The target is a DUF4913 domain-containing protein from Micrococcales.

Target sequence: MTDSFDFDSPEFEGEEQPTQEAPTQEAPTLFYGTVDEFVREHLRFKYRRTVGRPGRADLRWKAAWWESEEAISRLESIWRTWENARQDPIGLSDWWINHCDRQMAVLLSSTGPFAQSDDENKPGDPLPYAPPPAHFFEPERPA

Starting binder: MTEEQQVFSAVRSAFQRIFFAGKRAEAAGEDVPEEVRRAARAFIASVDDLTYFTEEEKESMRRFLRPFT

Predicted complex (target, then binder):
Amino acid sequence: MTDSFDFDSPEFEGEEQPTQEAPTQEAPTLFYGTVDEFVREHLRFKYRRTVGRPGRADLRWKAAWWESEEAISRLESIWRTWENARQDPIGLSDWWINHCDRQMAVLLSSTGPFAQSDDENKPGDPLPYAPPPAHFFEPERPA
Amino acid sequence: MTEEQQVFSAVRSAFQRIFFAGKRAEAAGEDVPEEVRRAARAFIASVDDLTYFTEEEKESMRRFLRPFT
């Protein structure tokens, strides 16, 4: 036990990922419990792009997107604005134009957070996906 | 917050701090700082003592931090 790590120790200060917003009074019930669930079950199917070697637009994406702090933050924003938008009859159009498209343009850019990724898919496939380690994202709604 | 939830939160916070410190060094093209390497080794050594995690989950955490040791 001489080298035991104290999980409660502040000995190493890193940036915690992602900040869970405390619910304000009357916060809407979230459809997805984490940004990972949103990416895995929703976004990767709704925003299909051919990435990697075969794409003419040289789009880049990483299946293990959660390895990028920038990507986590941007995807959290896409997810939470989607959660808000789904409750309004015209909210999803605004979400596409003002949130999803703008964030995804940065994420897929050959100069963006996934510029060094060699991950690829085939035309028509969902975005590549690999799960994070268990418990990597804290659930934001009860199971 | 249950004891289980407290453990998950503490382990997650510690894991992420080490993991992203390692990833930042990689992104900068720099050697991983020695303090990060020590934290990664200490975390890996402590994993066996964790309650509430399966052996697969423990090995997954070891695997992701091993490059930074």

Every structure and effect on binding here is a computed prediction, presumably a fair guess but never measured.

The first mutant, F8Y, left the binder neither more nor less potent in predicted binding. On the binder's first helix, either ring rested against the target's H135. The pose shifted, but the added hydroxyl appeared to offer nothing.

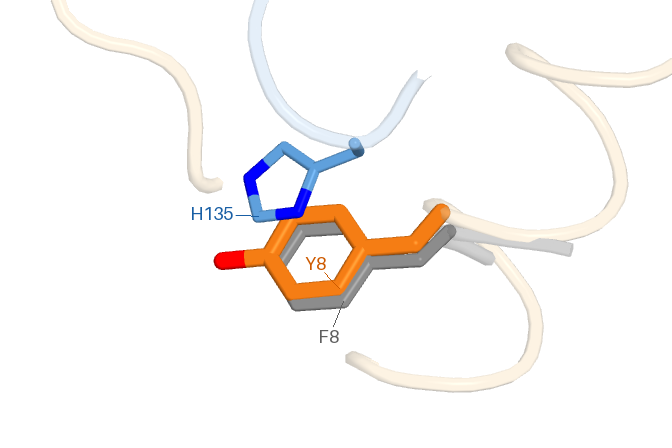
F8Y beside the target's H135, with the old side chain gray, the new one orange and the target blue. Here and below, any dashes link polar atoms that lie close in one sampled model; the text counts only contacts that most of the models share.

Relative to the working design, still the starting sequence, Q16Y+F19K was predicted to bind far worse. The binder's Q16 had touched the target's F136 and hydrogen-bonded to its backbone, while binder F19 lay against target E67. The mutant could not be placed reliably. A bulky ring at 16 or a lost ring at 19 might each have been responsible.

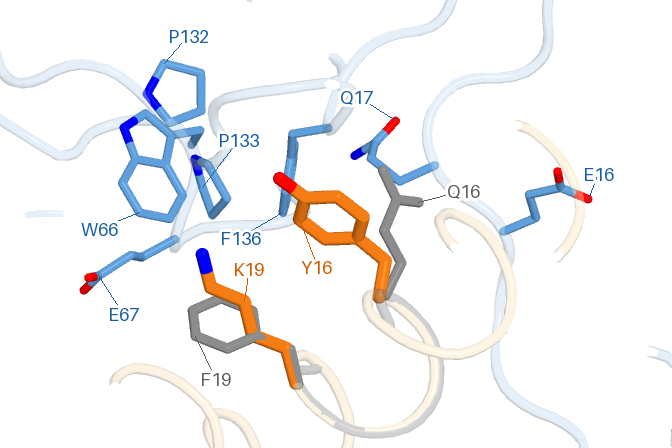
Q16Y+F19K laid onto the earlier pose, with target residues including W66, E67, P133 and F136.

Modelled binding after R17Q remained comparable. Arginine on the first helix had leaned on the target's F12, whereas glutamine found no lasting partner and the pose moved. That contact seemed dispensable.

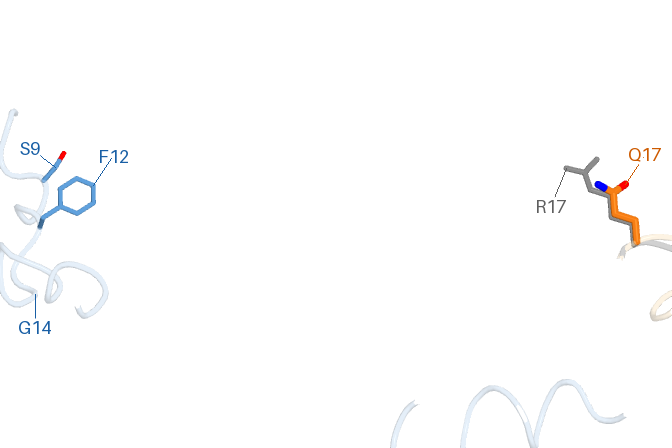
R17Q with the target's S9, F12 and G14.

For F15K+I18V, the computed outcome was strongly negative for binding. The binder's F15 had nestled against the target's P133 and F136, while I18 only grazed target F12. No dependable pose emerged. Putting a charge against those nonpolar rings was the likelier cause, though neither change was tested alone.

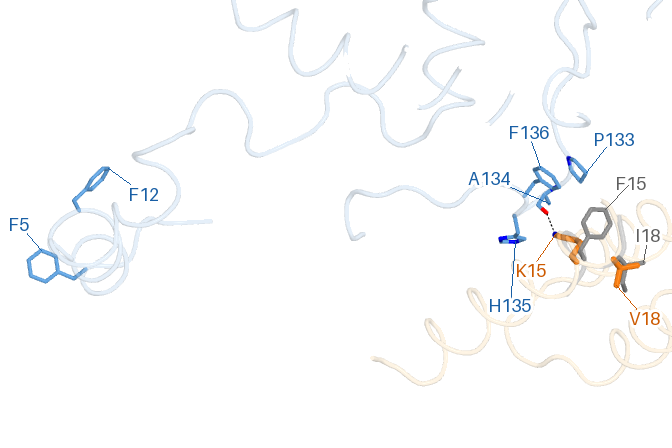
F15K+I18V with target residues including F12, P133 and F136.

R12K+F64Y made the binder less potent in the prediction. Its R12 had stretched along the target's F136, F137 and E138, forming a salt bridge with the last, but lysine kept only F136. On the third helix, Y64 met the target's W66 and P133 just as phenylalanine had. The lost contacts pointed toward R12K, without clearing F64Y.

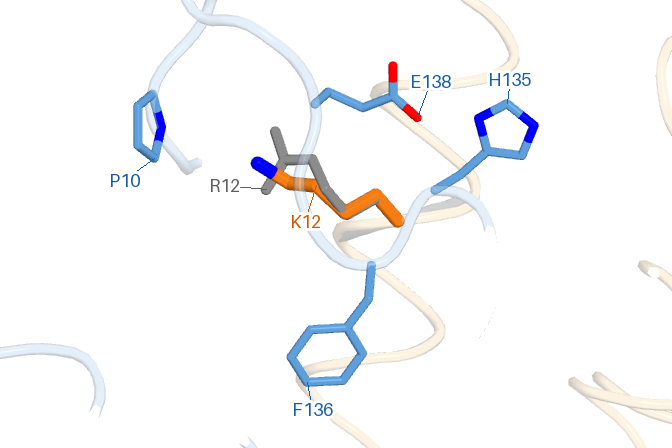
R12K, with the old binder laid onto the new pose, near the target's H135, F136 and E138.

Compared with the working design, S13H+E57Y was expected to bind worse. The binder's S13 had brushed target E16, and histidine held no stable contact. On the third helix, Y57 kept glutamate's contact with target A134, added a hydrogen bond to its backbone and reached H135. In the shifted pose, binder F19 gained target F136, but binder F53 lost H135. The new contacts may have come at the cost of a more useful one.

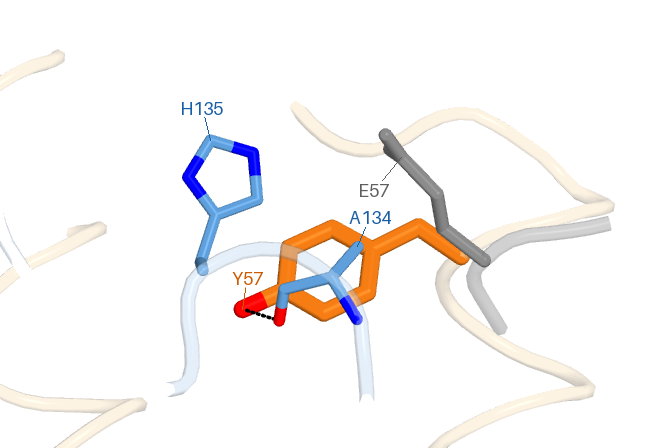
E57Y beside the target's A134 and H135.

Predicted binding improved after F53Y, and this mutant became the working design. Position 53 sat in a binder loop, against the target's H135 both before and after. Tyrosine keeps the ring and adds a polar tip, which might suit a histidine neighbor, but the contacts did not explain the gain.

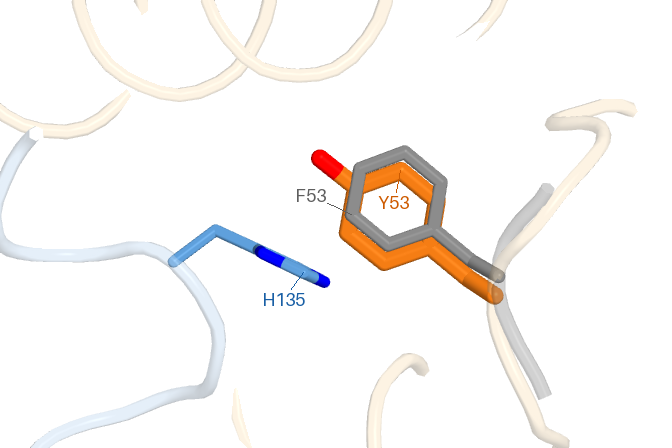
F53Y beside the target's H135.

The computed result for Q16H, against the new working design, was flat. Histidine, which like glutamine can donate a hydrogen bond, preserved both the packing against target F136 and the bond to its backbone. Elsewhere, binder A21 left target F12 and binder S46 lost a hydrogen bond to the backbone of target F5, at no apparent cost.

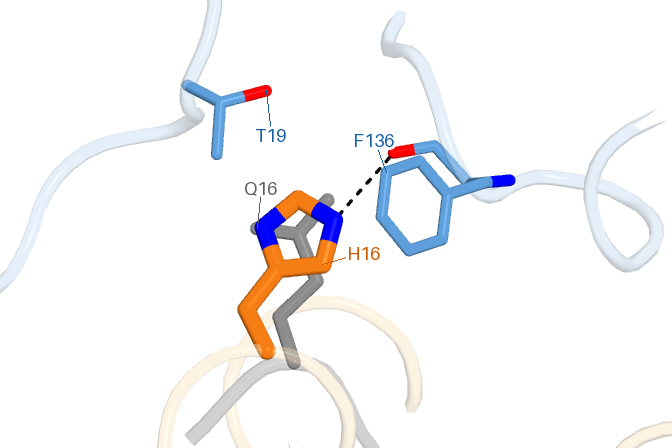
Q16H with the target's T19 and F136.

F8Y, now tried alongside Y53, made no real difference to predicted potency. Tyrosine again took over phenylalanine's contact with the target's H135, and the working design kept F8.

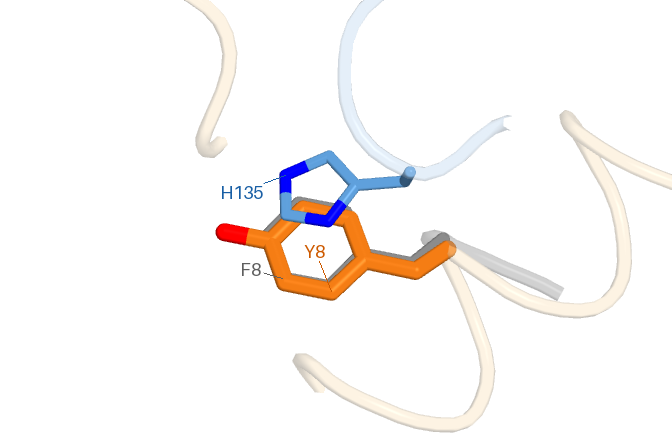
F8Y next to the target's H135.

Relative to the working design, F8Y+F15L was predicted to bind far worse. Y8 stayed on the target's H135, but L15 held only target F136 and let go of P133. The binder's R12 also lost a hydrogen bond to the H135 backbone. Since F8Y alone had been neutral, F15L was the probable cause: being hydrophobic was apparently not enough without the reach of a broad, flat ring.

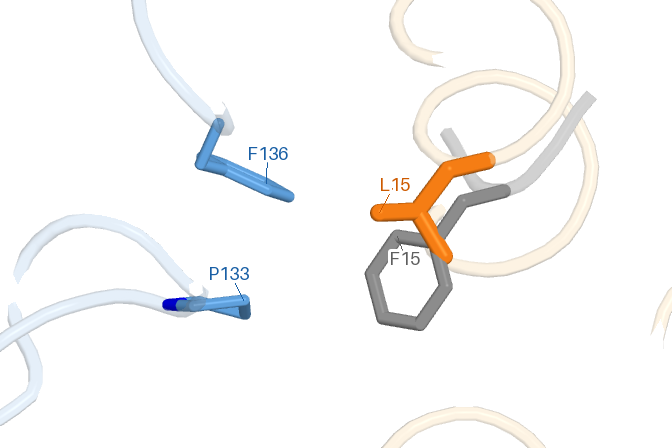
F15L with the target's P133 and F136.

Modelled binding deteriorated sharply after F8Q. Glutamine only skimmed the target's H135, where phenylalanine had packed against it. Binder E57 gained a hydrogen bond to H135 and binder F19 reached target F136, but these did not compensate. With tyrosine tolerated and glutamine not, position 8 seemed to need a ring.

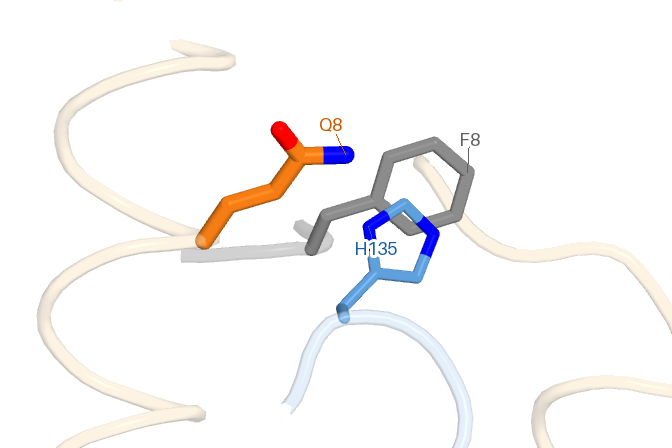
F8Q beside the target's H135.

For F43L, the computed effect on binding was neutral. On the second helix, F43 had touched the target's F5 and F7, while leucine made no persistent contact. The pose shifted, taking binder A10 and V11 off target F7 and binder A21 off target F12. This end of the target evidently mattered little to the prediction.

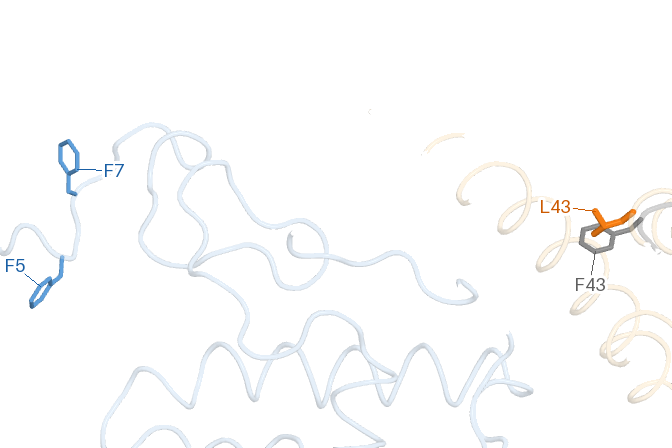
F43L with the target's F5 and F7.

F15E+D49E rendered the binder far less potent in the prediction, and no trustworthy pose was found. D49, on the second helix, had made only glancing contact with the target's S4. Suspicion therefore fell on trading the binder's F15 ring for a charge beside target P133 and F136, in line with the other mutants at that position.

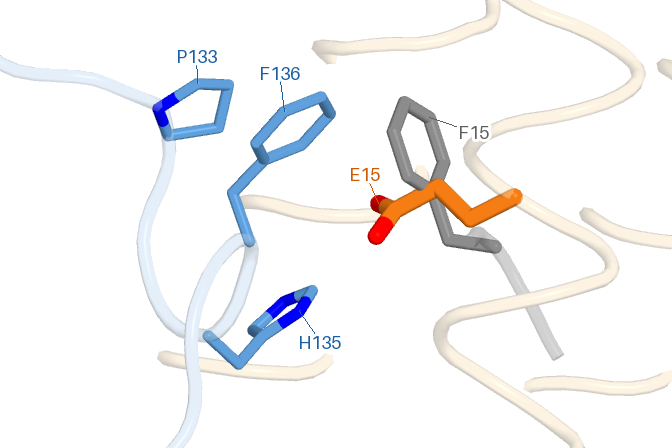
F15E with the target's P133, H135 and F136.

Against the working design, F19Y+F43L was expected to bind far worse. The binder's F19 had rested on the target's W66 and E67; tyrosine hydrogen-bonded to E67 but gave up W66. L43 again disengaged, with a shifted pose and the same losses at target F7 and F12. Because F43L alone had been tolerated, the hydroxyl at 19 looked responsible, either by itself or in combination.

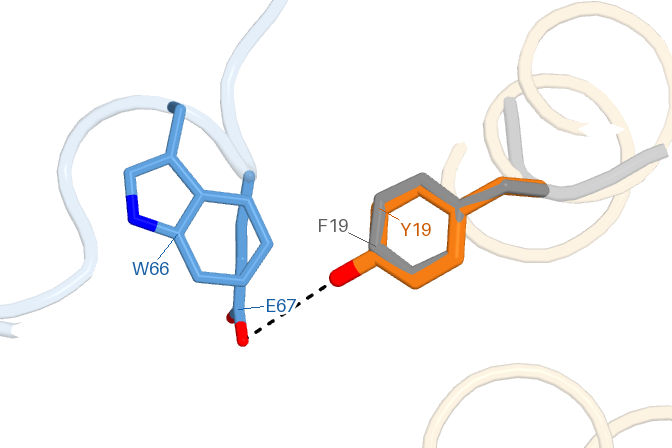
F19Y with the target's W66 and E67.

Predicted binding fell steeply after Y53R. Arginine still lay against the target's H135, but the pose moved and the binder's first helix lost contacts with target F7 and F12. Binder F19 gained target F136, and binder E57 hydrogen-bonded to H135. Similar losses had been harmless with F43L, so a better guess is that H135 favored an aromatic neighbor over a flexible, charged one.

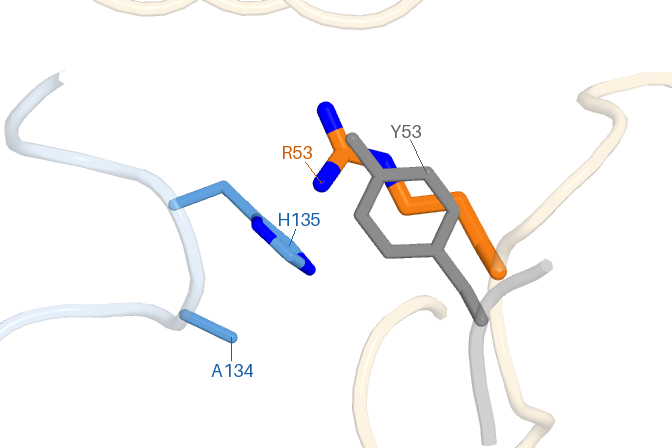
Y53R with the target's A134 and H135.

The computed outcome of Q16I+S46L was negative for binding. Isoleucine still touched the target's F136, but its side chain could not hydrogen-bond to the backbone. On the second helix, L46 lost serine's contacts with target F5 and F7, including the bond to the F5 backbone. The pose shifted, with further losses at target F7 and F12, while binder F19 gained F136. The F5 bond had been expendable in Q16H, which hinted that the F136 bond mattered more.

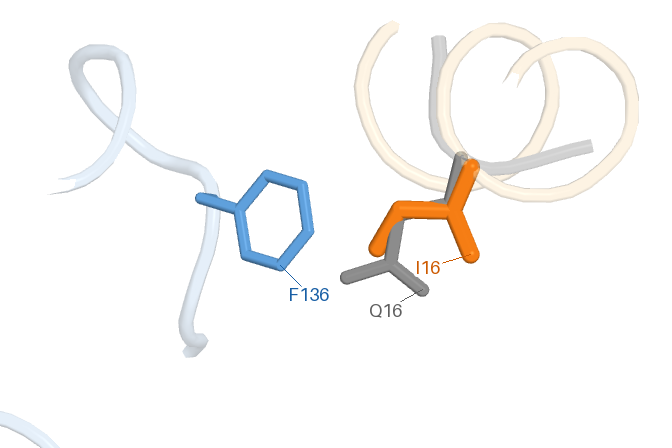
Q16I beside the target's F136.

S60T+M61L made the binder more potent in the prediction, and both changes were kept. On the third helix, S60 had only grazed the target's P133, whereas threonine, with its extra methyl group, settled against it. L61 came lightly into contact with the same proline, where methionine had had no regular partner. Binder A21 lost target F12. A snugger fit around P133 plausibly explained the gain, though the credit could not be divided.

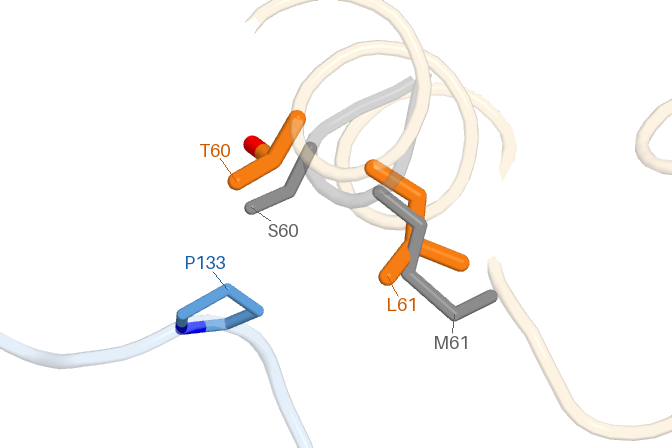
S60T+M61L with the target's P133.

The best design overall was F53Y+S60T+M61L, with a confidently modelled interface and far better predicted binding than the start.

Final binder: MTEEQQVFSAVRSAFQRIFFAGKRAEAAGEDVPEEVRRAARAFIASVDDLTYYTEEEKETLRRFLRPFT

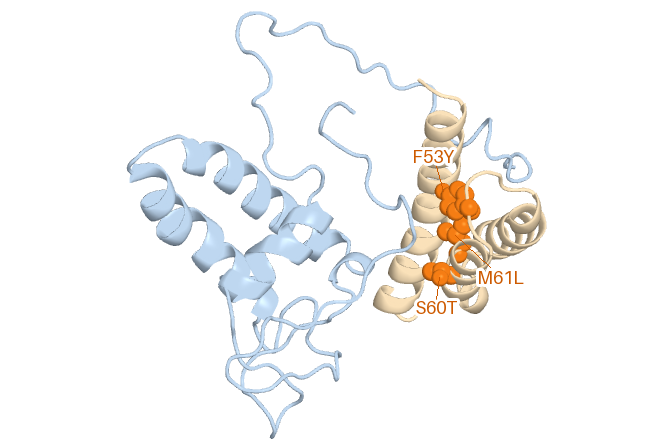
The whole final complex, with the target pale blue, the binder pale orange and the side chains changed by F53Y+S60T+M61L as orange spheres.

The predictions favor a binder that surrounds the target's loop from P133 to E138. That means phenylalanine at binder position 15 against P133 and F136, and aromatic rings against H135: phenylalanine or tyrosine at 8, and preferably tyrosine at 53. The binder's T60 and L61 together add packing at P133. Paired changes suggest, less firmly, keeping arginine at 12 and a hydrogen-bond donor such as glutamine or histidine at 16.

At the target's helical W66 and E67, the predictions favor phenylalanine at binder position 19. Nearby, the binder's F20 packed against target E67, E69, I72 and F136, and its K23 and R24 formed salt bridges with E67 and E69, though these positions were never varied. Contacts with the target's F5, F7 and F12 appear more negotiable. The changes to avoid are those that remove a ring at 8, 15 or 53, or that gain a hydrogen bond by giving up aromatic packing.